The target was primosomal replication protein N from Pseudomonadota: MSRRTLGTNLLVIDGEVVQIETLRYTPAGIPLLSFVLRHLSEQVEAGMQRRVECDVNAMVMGPLAEKSQSIKVGEFVKASGFLAKRSLKSTQLVMHINTLDAI

The starting nanobody, numbered sequentially along its chain, was: QVQLQESGGGLVQAGGSLRLSCAVSGSNLYIARMDWYRQAPGKQRELVASLTISGITNYADSVKGRFTITRDNAKNTVYLQMNSLKPEDTAVYYCHAKIRRFGPNGELEDYWGQGTQVTVSS

The predicted pose of the binder on its target:
């Protein structure tokens, strides 16, 4: 089975769930769960250590959204997925999560 | 090496108060969450209270309104103020923390204290 090549767009991040919305559905009936991850770490940039703190708007769709709806504010998770704009006209980015694990 | 040390346990009469402390030793630590668990004889360990670095608290229903978790970030210390104590609160109380050690490849890891006994007499 040949491997299909997708464009490179990968984010892996951990954080605290600081906001979470109730499960909702798209017009097509696809489950959707939105939340905010607060990340804090130390990274190396240009050879120097730097503290990084940021809030990431995140969402998960489909069966993973239903599986994940029990997540509470204050839980810590590790997520992987890709970035896309919130909407066609927005400058805000949202992380679309493919994997989500409690840590 | 990161270590958690509980203190403040003891014997108290029903209706009384105790304040537990848990100090985290070590430097360059991101202490993402600090918790108190308890385990009574013959029972499973249960979460009592949690407090995240963002200030989010959660309490077990059995202690809500009676117990308050706070932290002093300058001392890397978490406290559990326990008021209106009942015999049912008798247990070993364990400090737990989720901590990242800063530096390359630092992951959030779980750390536990050795526990402190709280005994509430009727």
């Amino acid at each position: 089975m040949s491997r299909r090549t997708l464009g490179t767009n990968l984010l892996v991040i951990d954080g605290e769930v600081v906001q979470i919305e109730t499960l909702r559905y798209t017009p097509a009936g696809i489950p959707l769960l939105s939340f905010v991850l607060r990340h804090l770490s130390e990274q190396v940039e240009a050879g120097m250590q730097r503290r990084v703190e940021c809030d990431v708007n995140a969402m998960v769709m489909g069966p993973l959204a239903e599986k994940s709806q029990s997540i509470k504010v204050g839980e810590f998770v590790k997520a992987s997925g890709f970035l896309a704009k919130r909407s066609l006209k927005s400058t805000q980015l949202v992380m679309h999560i493919n994997t989500l694990d409690a840590i | 090496q990161v270590q958690l040390q509980e203190s403040g346990g003891g014997l108290v009469q029903a209706g009384g108060s105790l304040r537990l402390s848990c100090a985290v030793s070590g430097s360059n630590l991101y202490i993402a969450r600090m918790d108190w668990y308890r385990q009574a004889p013959g029972k499973q360990r249960e979460l009592v209270a949690s407090l995240t670095i963002s200030g989010i608290t959660n309490y077990a229903d059995s202690v809500k309104g009676r117990f308050t978790i706070t932290r002093d970030n300058a001392k890397n210390t978490v406290y559990l103020q326990m008021n209106s104590l009942k015999p049912e609160d008798t247990a070993v109380y364990y400090c737990h923390a989720k901590i990242r050690r800063f530096g390359p490849n630092g992951e959030l890891e779980d750390y536990w204290g050795q526990g402190t006994q709280v005994t509430v007499s009727s």

All structures and binding effects described here were predicted computationally, not measured.

## Mutant 1: T52I and S54G

With T52I and S54G in CDR2, the modelled interface deteriorated sharply. The binder's Thr52 and Ser54 had both hydrogen-bonded to target Glu16, with Ser54 also bonding to Arg38 and Thr52 resting against Gly74 and Phe76. The mutant could not be placed reliably. Losing the hydroxyls was a plausible cause, though neither swap could be blamed individually.

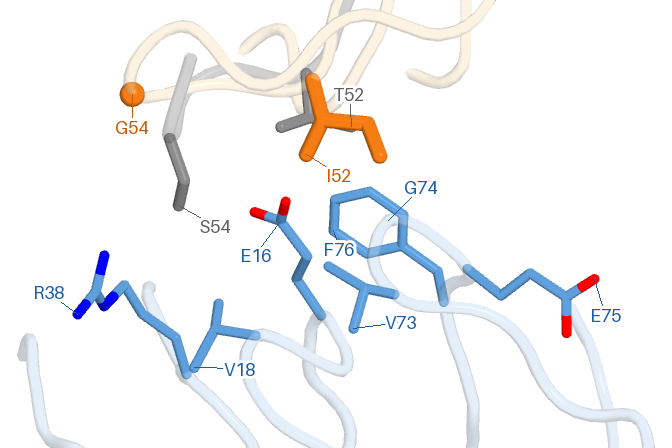
T52I and S54G laid onto the earlier pose near target Glu16 and Arg38, with old side chains gray, new ones orange and target residues blue. In every panel, a dashed line is a polar contact in that particular model; the text follows the consensus of the predictions, so the two can differ.

## Mutant 2: T52D and L108F

Pairing T52D with L108F in CDR3 made the modelled interaction far weaker, again leaving no trustworthy pose. Aspartate may have been repelled by target Glu16, or phenylalanine may have crowded the spot where Leu108 had met target Phe76 and Ile103.

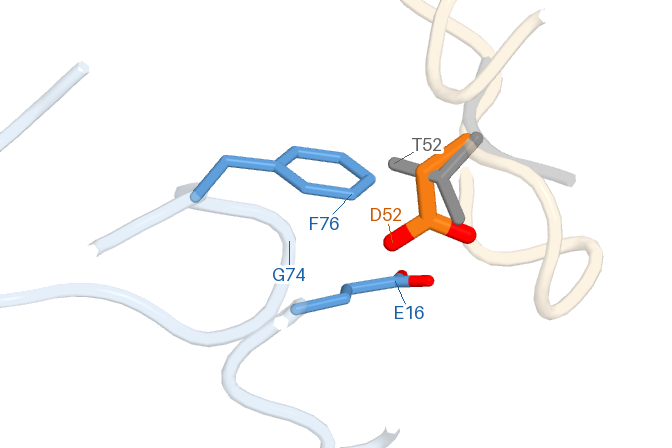
T52D laid onto the earlier pose, with target Glu16, Gly74 and Phe76.

## Mutant 3: L108I

L108I left the modelled interface essentially unchanged. Isoleucine, just as large and hydrophobic as leucine, touched the same target residues, Phe76 and Ile103. The starting design remained the running best.

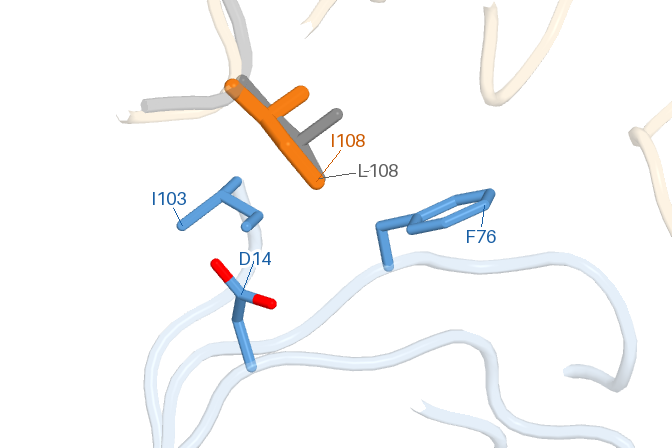
L108I with target Asp14, Phe76 and Ile103.

## Mutant 4: G55R

After G55R in CDR2, the modelled interaction held steady. Neither glycine nor arginine made lasting contact with the target, so the added charge apparently had nothing to act on. The swap was not kept.

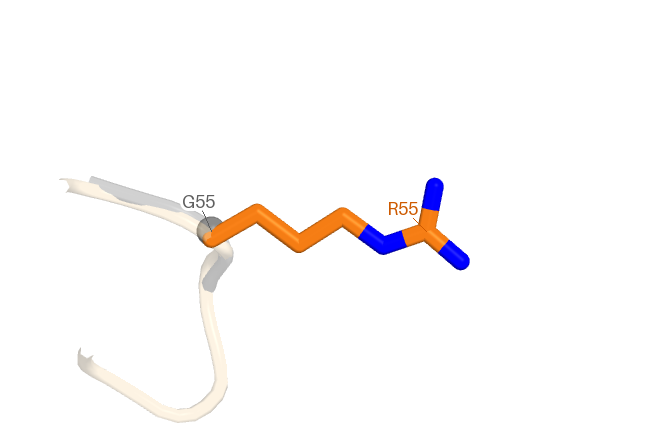
G55R, with no target residue close enough to be drawn.

## Mutant 5: A32L

The CDR1 swap A32L improved the modelled interface. Alanine had reached only target Phe76, whereas leucine spanned Phe76 and Leu40, probably covering this hydrophobic patch more fully.

Its neighbours gained too: binder Tyr30 settled against target Glu42 and Arg51, and binder Arg33 against Phe76. This seemingly outweighed the loss of contacts from binder Thr52, Lys98 and Phe102 to target Phe76, Ile103 and Ser41, respectively. The mutant became the running best.

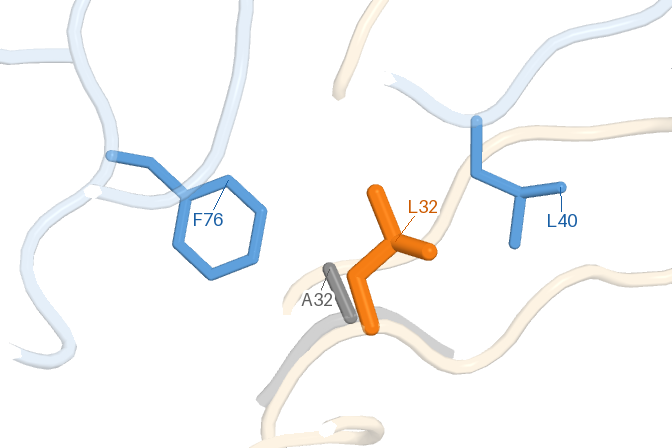
A32L with target Leu40 and Phe76.

## Mutant 6: Y30R

Y30R, also in CDR1, weakened the modelled interaction. Tyrosine had lain against target Leu40, Glu42 and Arg51 while hydrogen-bonding to Glu42. Arginine formed a salt bridge with Glu42, but gave up Leu40 and brought its positive charge close to Arg51. In CDR3, Arg100 lost target Ser41, and the Gly103 backbone lost its bond to Glu42. The salt bridge apparently could not make up for the repulsion and lost packing.

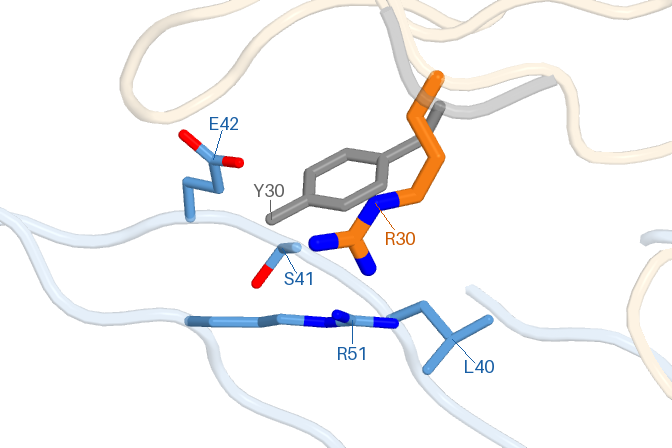
Y30R with target Leu40, Ser41, Glu42 and Arg51.

## Mutant 7: N58V

The modelled interface deteriorated with N58V in CDR2. Asparagine had hydrogen-bonded to the backbone of target Val73. Valine has no polar side-chain group and made no persistent contact, suggesting that this bond was worth having.

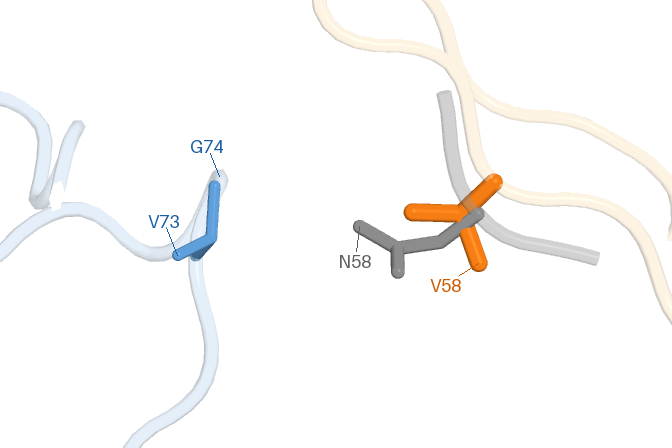
N58V with target Val73 and Gly74.

## Mutant 8: L32Y and L108R

When L32Y was combined with L108R, the modelled interaction became much weaker. Tyr32 kept target Phe76 but lost Leu40, while Arg108 kept target Ile103 but lost Phe76. Binder Thr52 regained Phe76, yet the packing that Tyr30 and Arg33 had acquired with A32L disappeared. Either larger, more polar side chain could have suited this hydrophobic surface poorly.

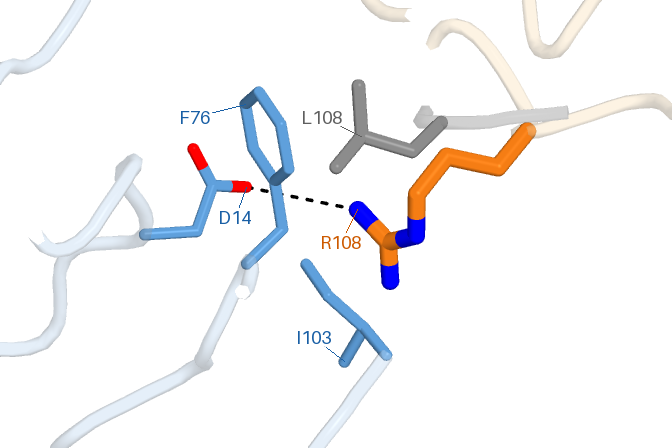
L108R with target Asp14, Phe76 and Ile103.

## Mutant 9: Y30S

Y30S caused a large deterioration in the modelled interface. Serine held none of tyrosine's contacts with target Leu40, Glu42 and Arg51. The pose shifted, and the backbone of binder Gly103 let go of Glu42. A hydroxyl seemed to be of little use without the ring to provide reach and packing surface.

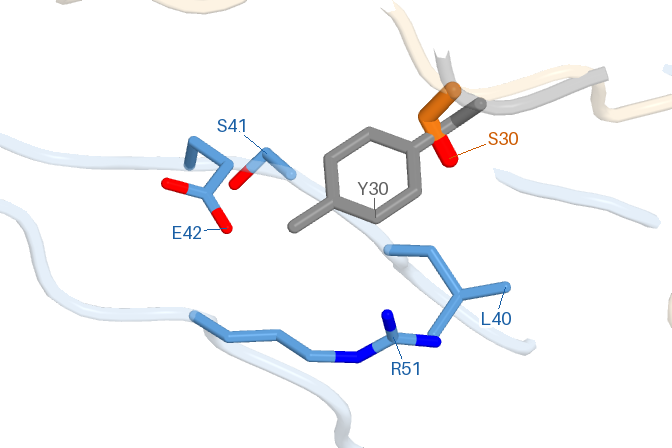
Y30S with target Leu40, Ser41, Glu42 and Arg51.

## Mutant 10: T52K

With T52K alone, the modelled interaction grew far weaker. Threonine had bonded to target Glu16 and fitted against Gly74, whereas the lysine mutant had no dependable pose. A positive charge beside a glutamate might have looked attractive, but the site probably lacked room for so long a side chain.

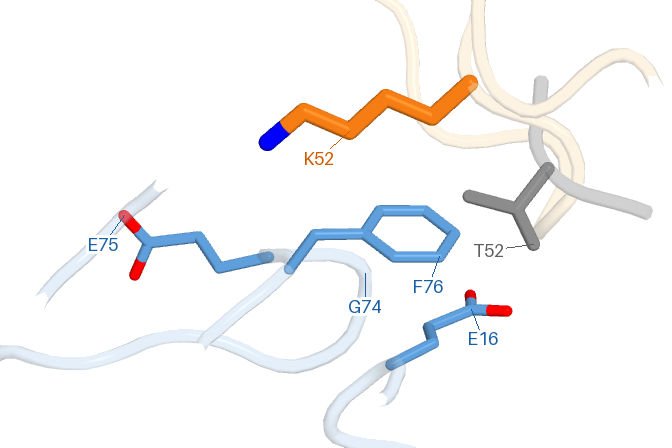
T52K with target Glu16, Gly74, Glu75 and Phe76.

## Mutant 11: F102K and G103R

Together, F102K and G103R in CDR3 strengthened the modelled interaction. Phe102 had rested on target Glu42, and the Gly103 backbone had bonded to it. Now the Lys102 backbone bonded to target Gln49, while Arg103 only grazed Glu42 and Gln49. Binder Pro104 came against Gln49 and Arg33 bonded to the backbone of target Gly74, although Leu108 lost target Phe76.

A resettled loop or extra positive charge near Glu42 may have helped, but the credit could not be divided. Both swaps entered the running best.

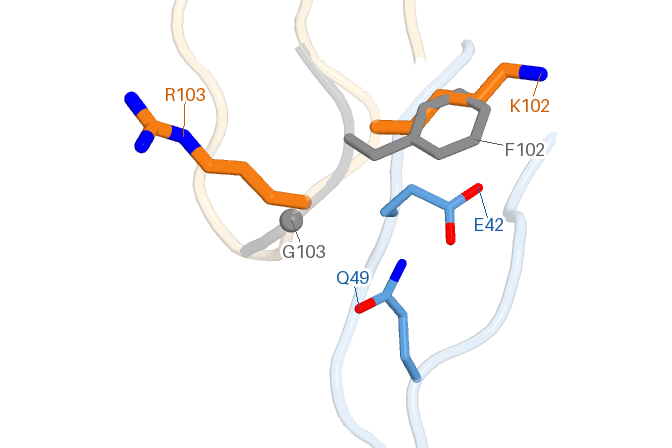
F102K and G103R with target Glu42 and Gln49.

## Mutant 12: L108I

On this background, L108I improved the modelled interface. Leucine had been touching only target Ile103, and isoleucine kept that contact while adding one with Asp14. Since the same swap had been neutral earlier, its value probably depended on how the intervening changes had seated CDR3. It was carried into the running best.

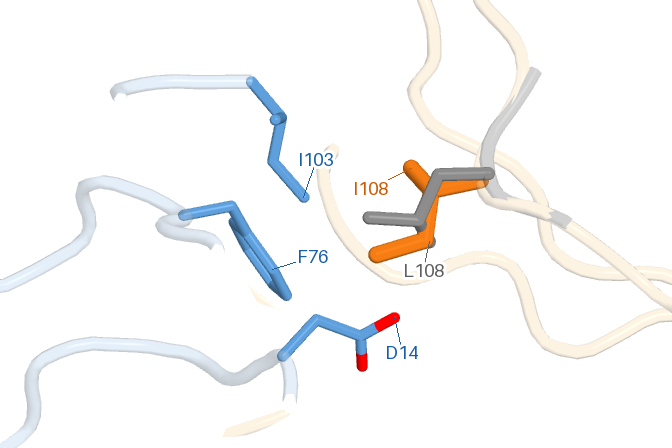
L108I with target Asp14, Phe76 and Ile103.

## Mutant 13: Y30L

The modelled interaction got weaker with Y30L. Tyrosine had by now covered target Leu40, Ser41, Glu42 and Arg51 and was still bonded to Glu42. Leucine retained only Leu40, which binder Leu32 also picked up again. Taken with the arginine and serine results, this suggested that the site needed both a broad ring and a polar tip.

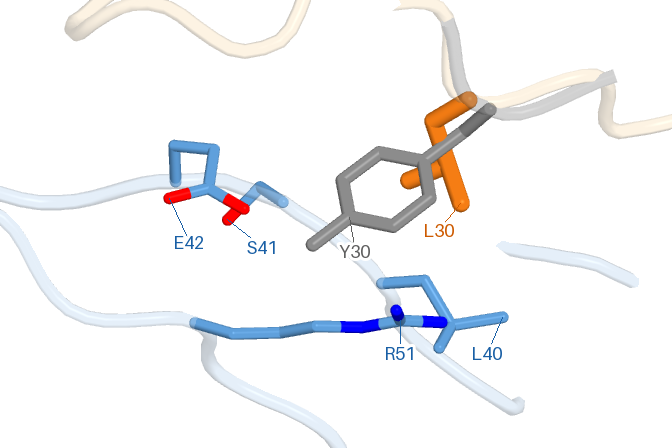
Y30L with target Leu40, Ser41, Glu42 and Arg51.

## Mutant 14: K102L

Under K102L, the modelled interface deteriorated severely. Leucine lay against target Glu42, as lysine had in the running best, but the backbone bond to Gln49 vanished, along with the bond from binder Tyr30 to Glu42. Lysine may have helped through its charge or by positioning the loop. Hydrophobic phenylalanine had served here earlier, so any need for lysine might have been specific to the altered loop.

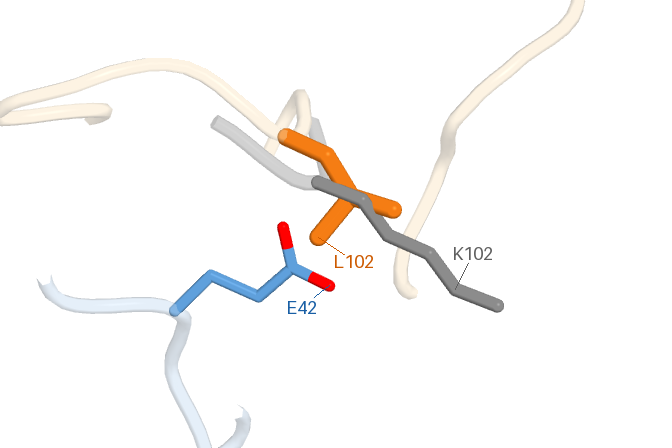
K102L with target Glu42.

## Mutant 15: R33K

R33K in CDR1 made no appreciable difference to the modelled interface. Lysine preserved the packing on target Phe76 but dropped arginine's hydrogen bond to the Gly74 backbone, while binder Lys98 gained packing on target Ile103. Either that bond mattered little or the changes offset each other. Arg33 stayed.

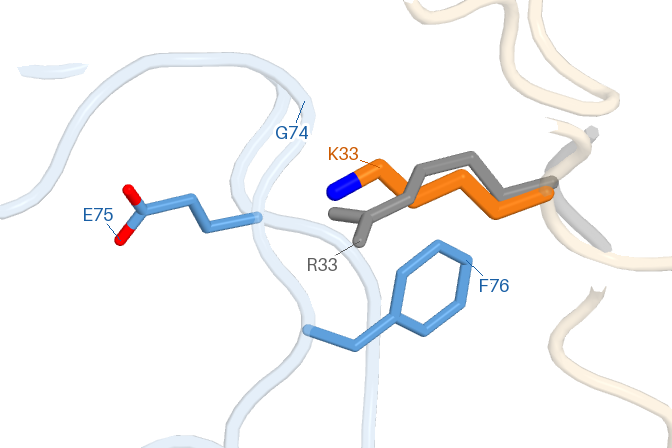
R33K with target Gly74, Glu75 and Phe76.

## Mutant 16: T52L

T52L left the modelled interaction much weaker. Leucine touched target Glu16, Val73 and Gly74 but could not replace threonine's hydrogen bond to Glu16. Binder Ser54 also lost its bonds to target Glu16 and Arg38, and Ile56 came off Gly74.

New contacts from binder Ile53 to Glu16, including a backbone bond, and from Leu32 to target Leu40 did not compensate. Every mutant at position 52 fitted the idea that a small, uncharged hydroxyl side chain held this polar network together.

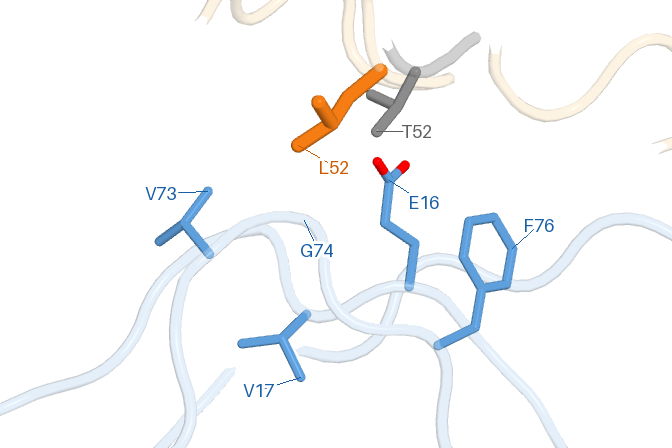
T52L with target Glu16, Val73 and Gly74.

## Mutant 17: K98P and R100Y

The CDR3 swaps K98P and R100Y greatly weakened the modelled interaction, and no credible pose emerged. Lys98 had lain on target Phe76 and bonded to the Ile103 backbone. Arg100 had formed a salt bridge with target Asp14, bonded to the Leu40 backbone and touched Ser41. Tyrosine could not supply that charge, and proline may have distorted the loop, but their effects could not be separated.

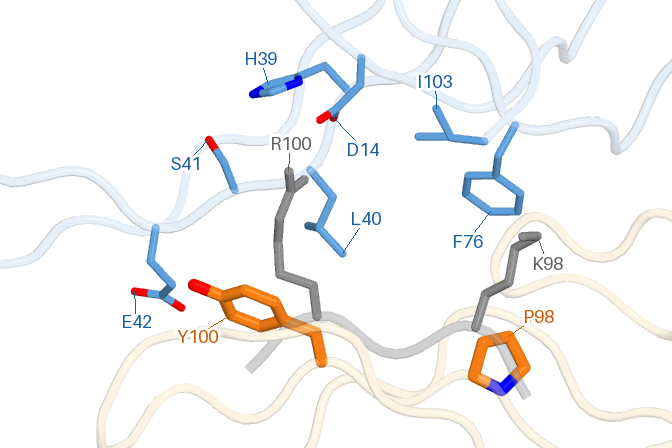
K98P and R100Y with target Asp14, Leu40, Ser41, Phe76 and Ile103.

## What the predictions favored

The best design overall was mutant 12, carrying A32L, F102K, G103R and L108I, and its modelled interface was far better than the starting one: QVQLQESGGGLVQAGGSLRLSCAVSGSNLYILRMDWYRQAPGKQRELVASLTISGITNYADSVKGRFTITRDNAKNTVYLQMNSLKPEDTAVYYCHAKIRRKRPNGEIEDYWGQGTQVTVSS

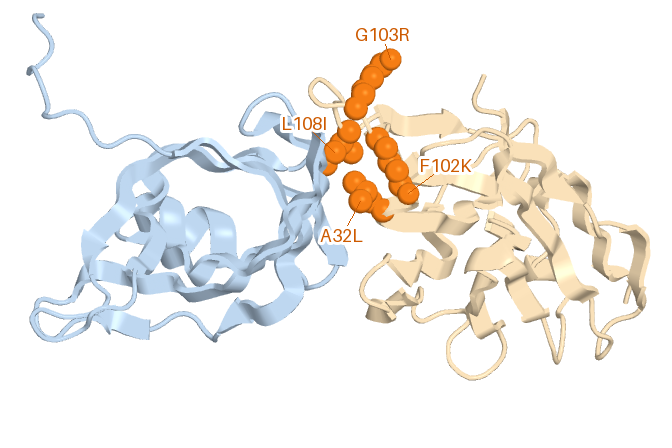
The final complex, with the target pale blue, the binder pale orange and side chains that differ from the start as orange spheres.

The predictions favored small hydroxyl side chains facing target Glu16 and Arg38, above all Thr52, accompanied by Ser54. Asn58 supplied a useful bond to the target's Val73 backbone, and Ile56, never varied, covered Val18, Val73 and Gly74. Tyrosine was preferred at binder position 30, spanning the target from Leu40 to Glu42 and across to Arg51. Medium-sized aliphatic residues suited the hydrophobic sites, with Leu32 on target Phe76 and Ile108 on target Ile103.

In CDR3, the models favored Lys102 by target Glu42 and Gln49, in a loop that also carried Arg103. They supported keeping Lys98 at the target's Ile103 backbone and Arg100 at Asp14, though these were tested only together. Position 33 accepted arginine or lysine, and arginine at 55 added nothing.

The changes to avoid, by these predictions, were bulk or charge at binder position 52, loss of the ring at 30, valine at 58, leucine at 102, and tyrosine at 32 combined with arginine at 108.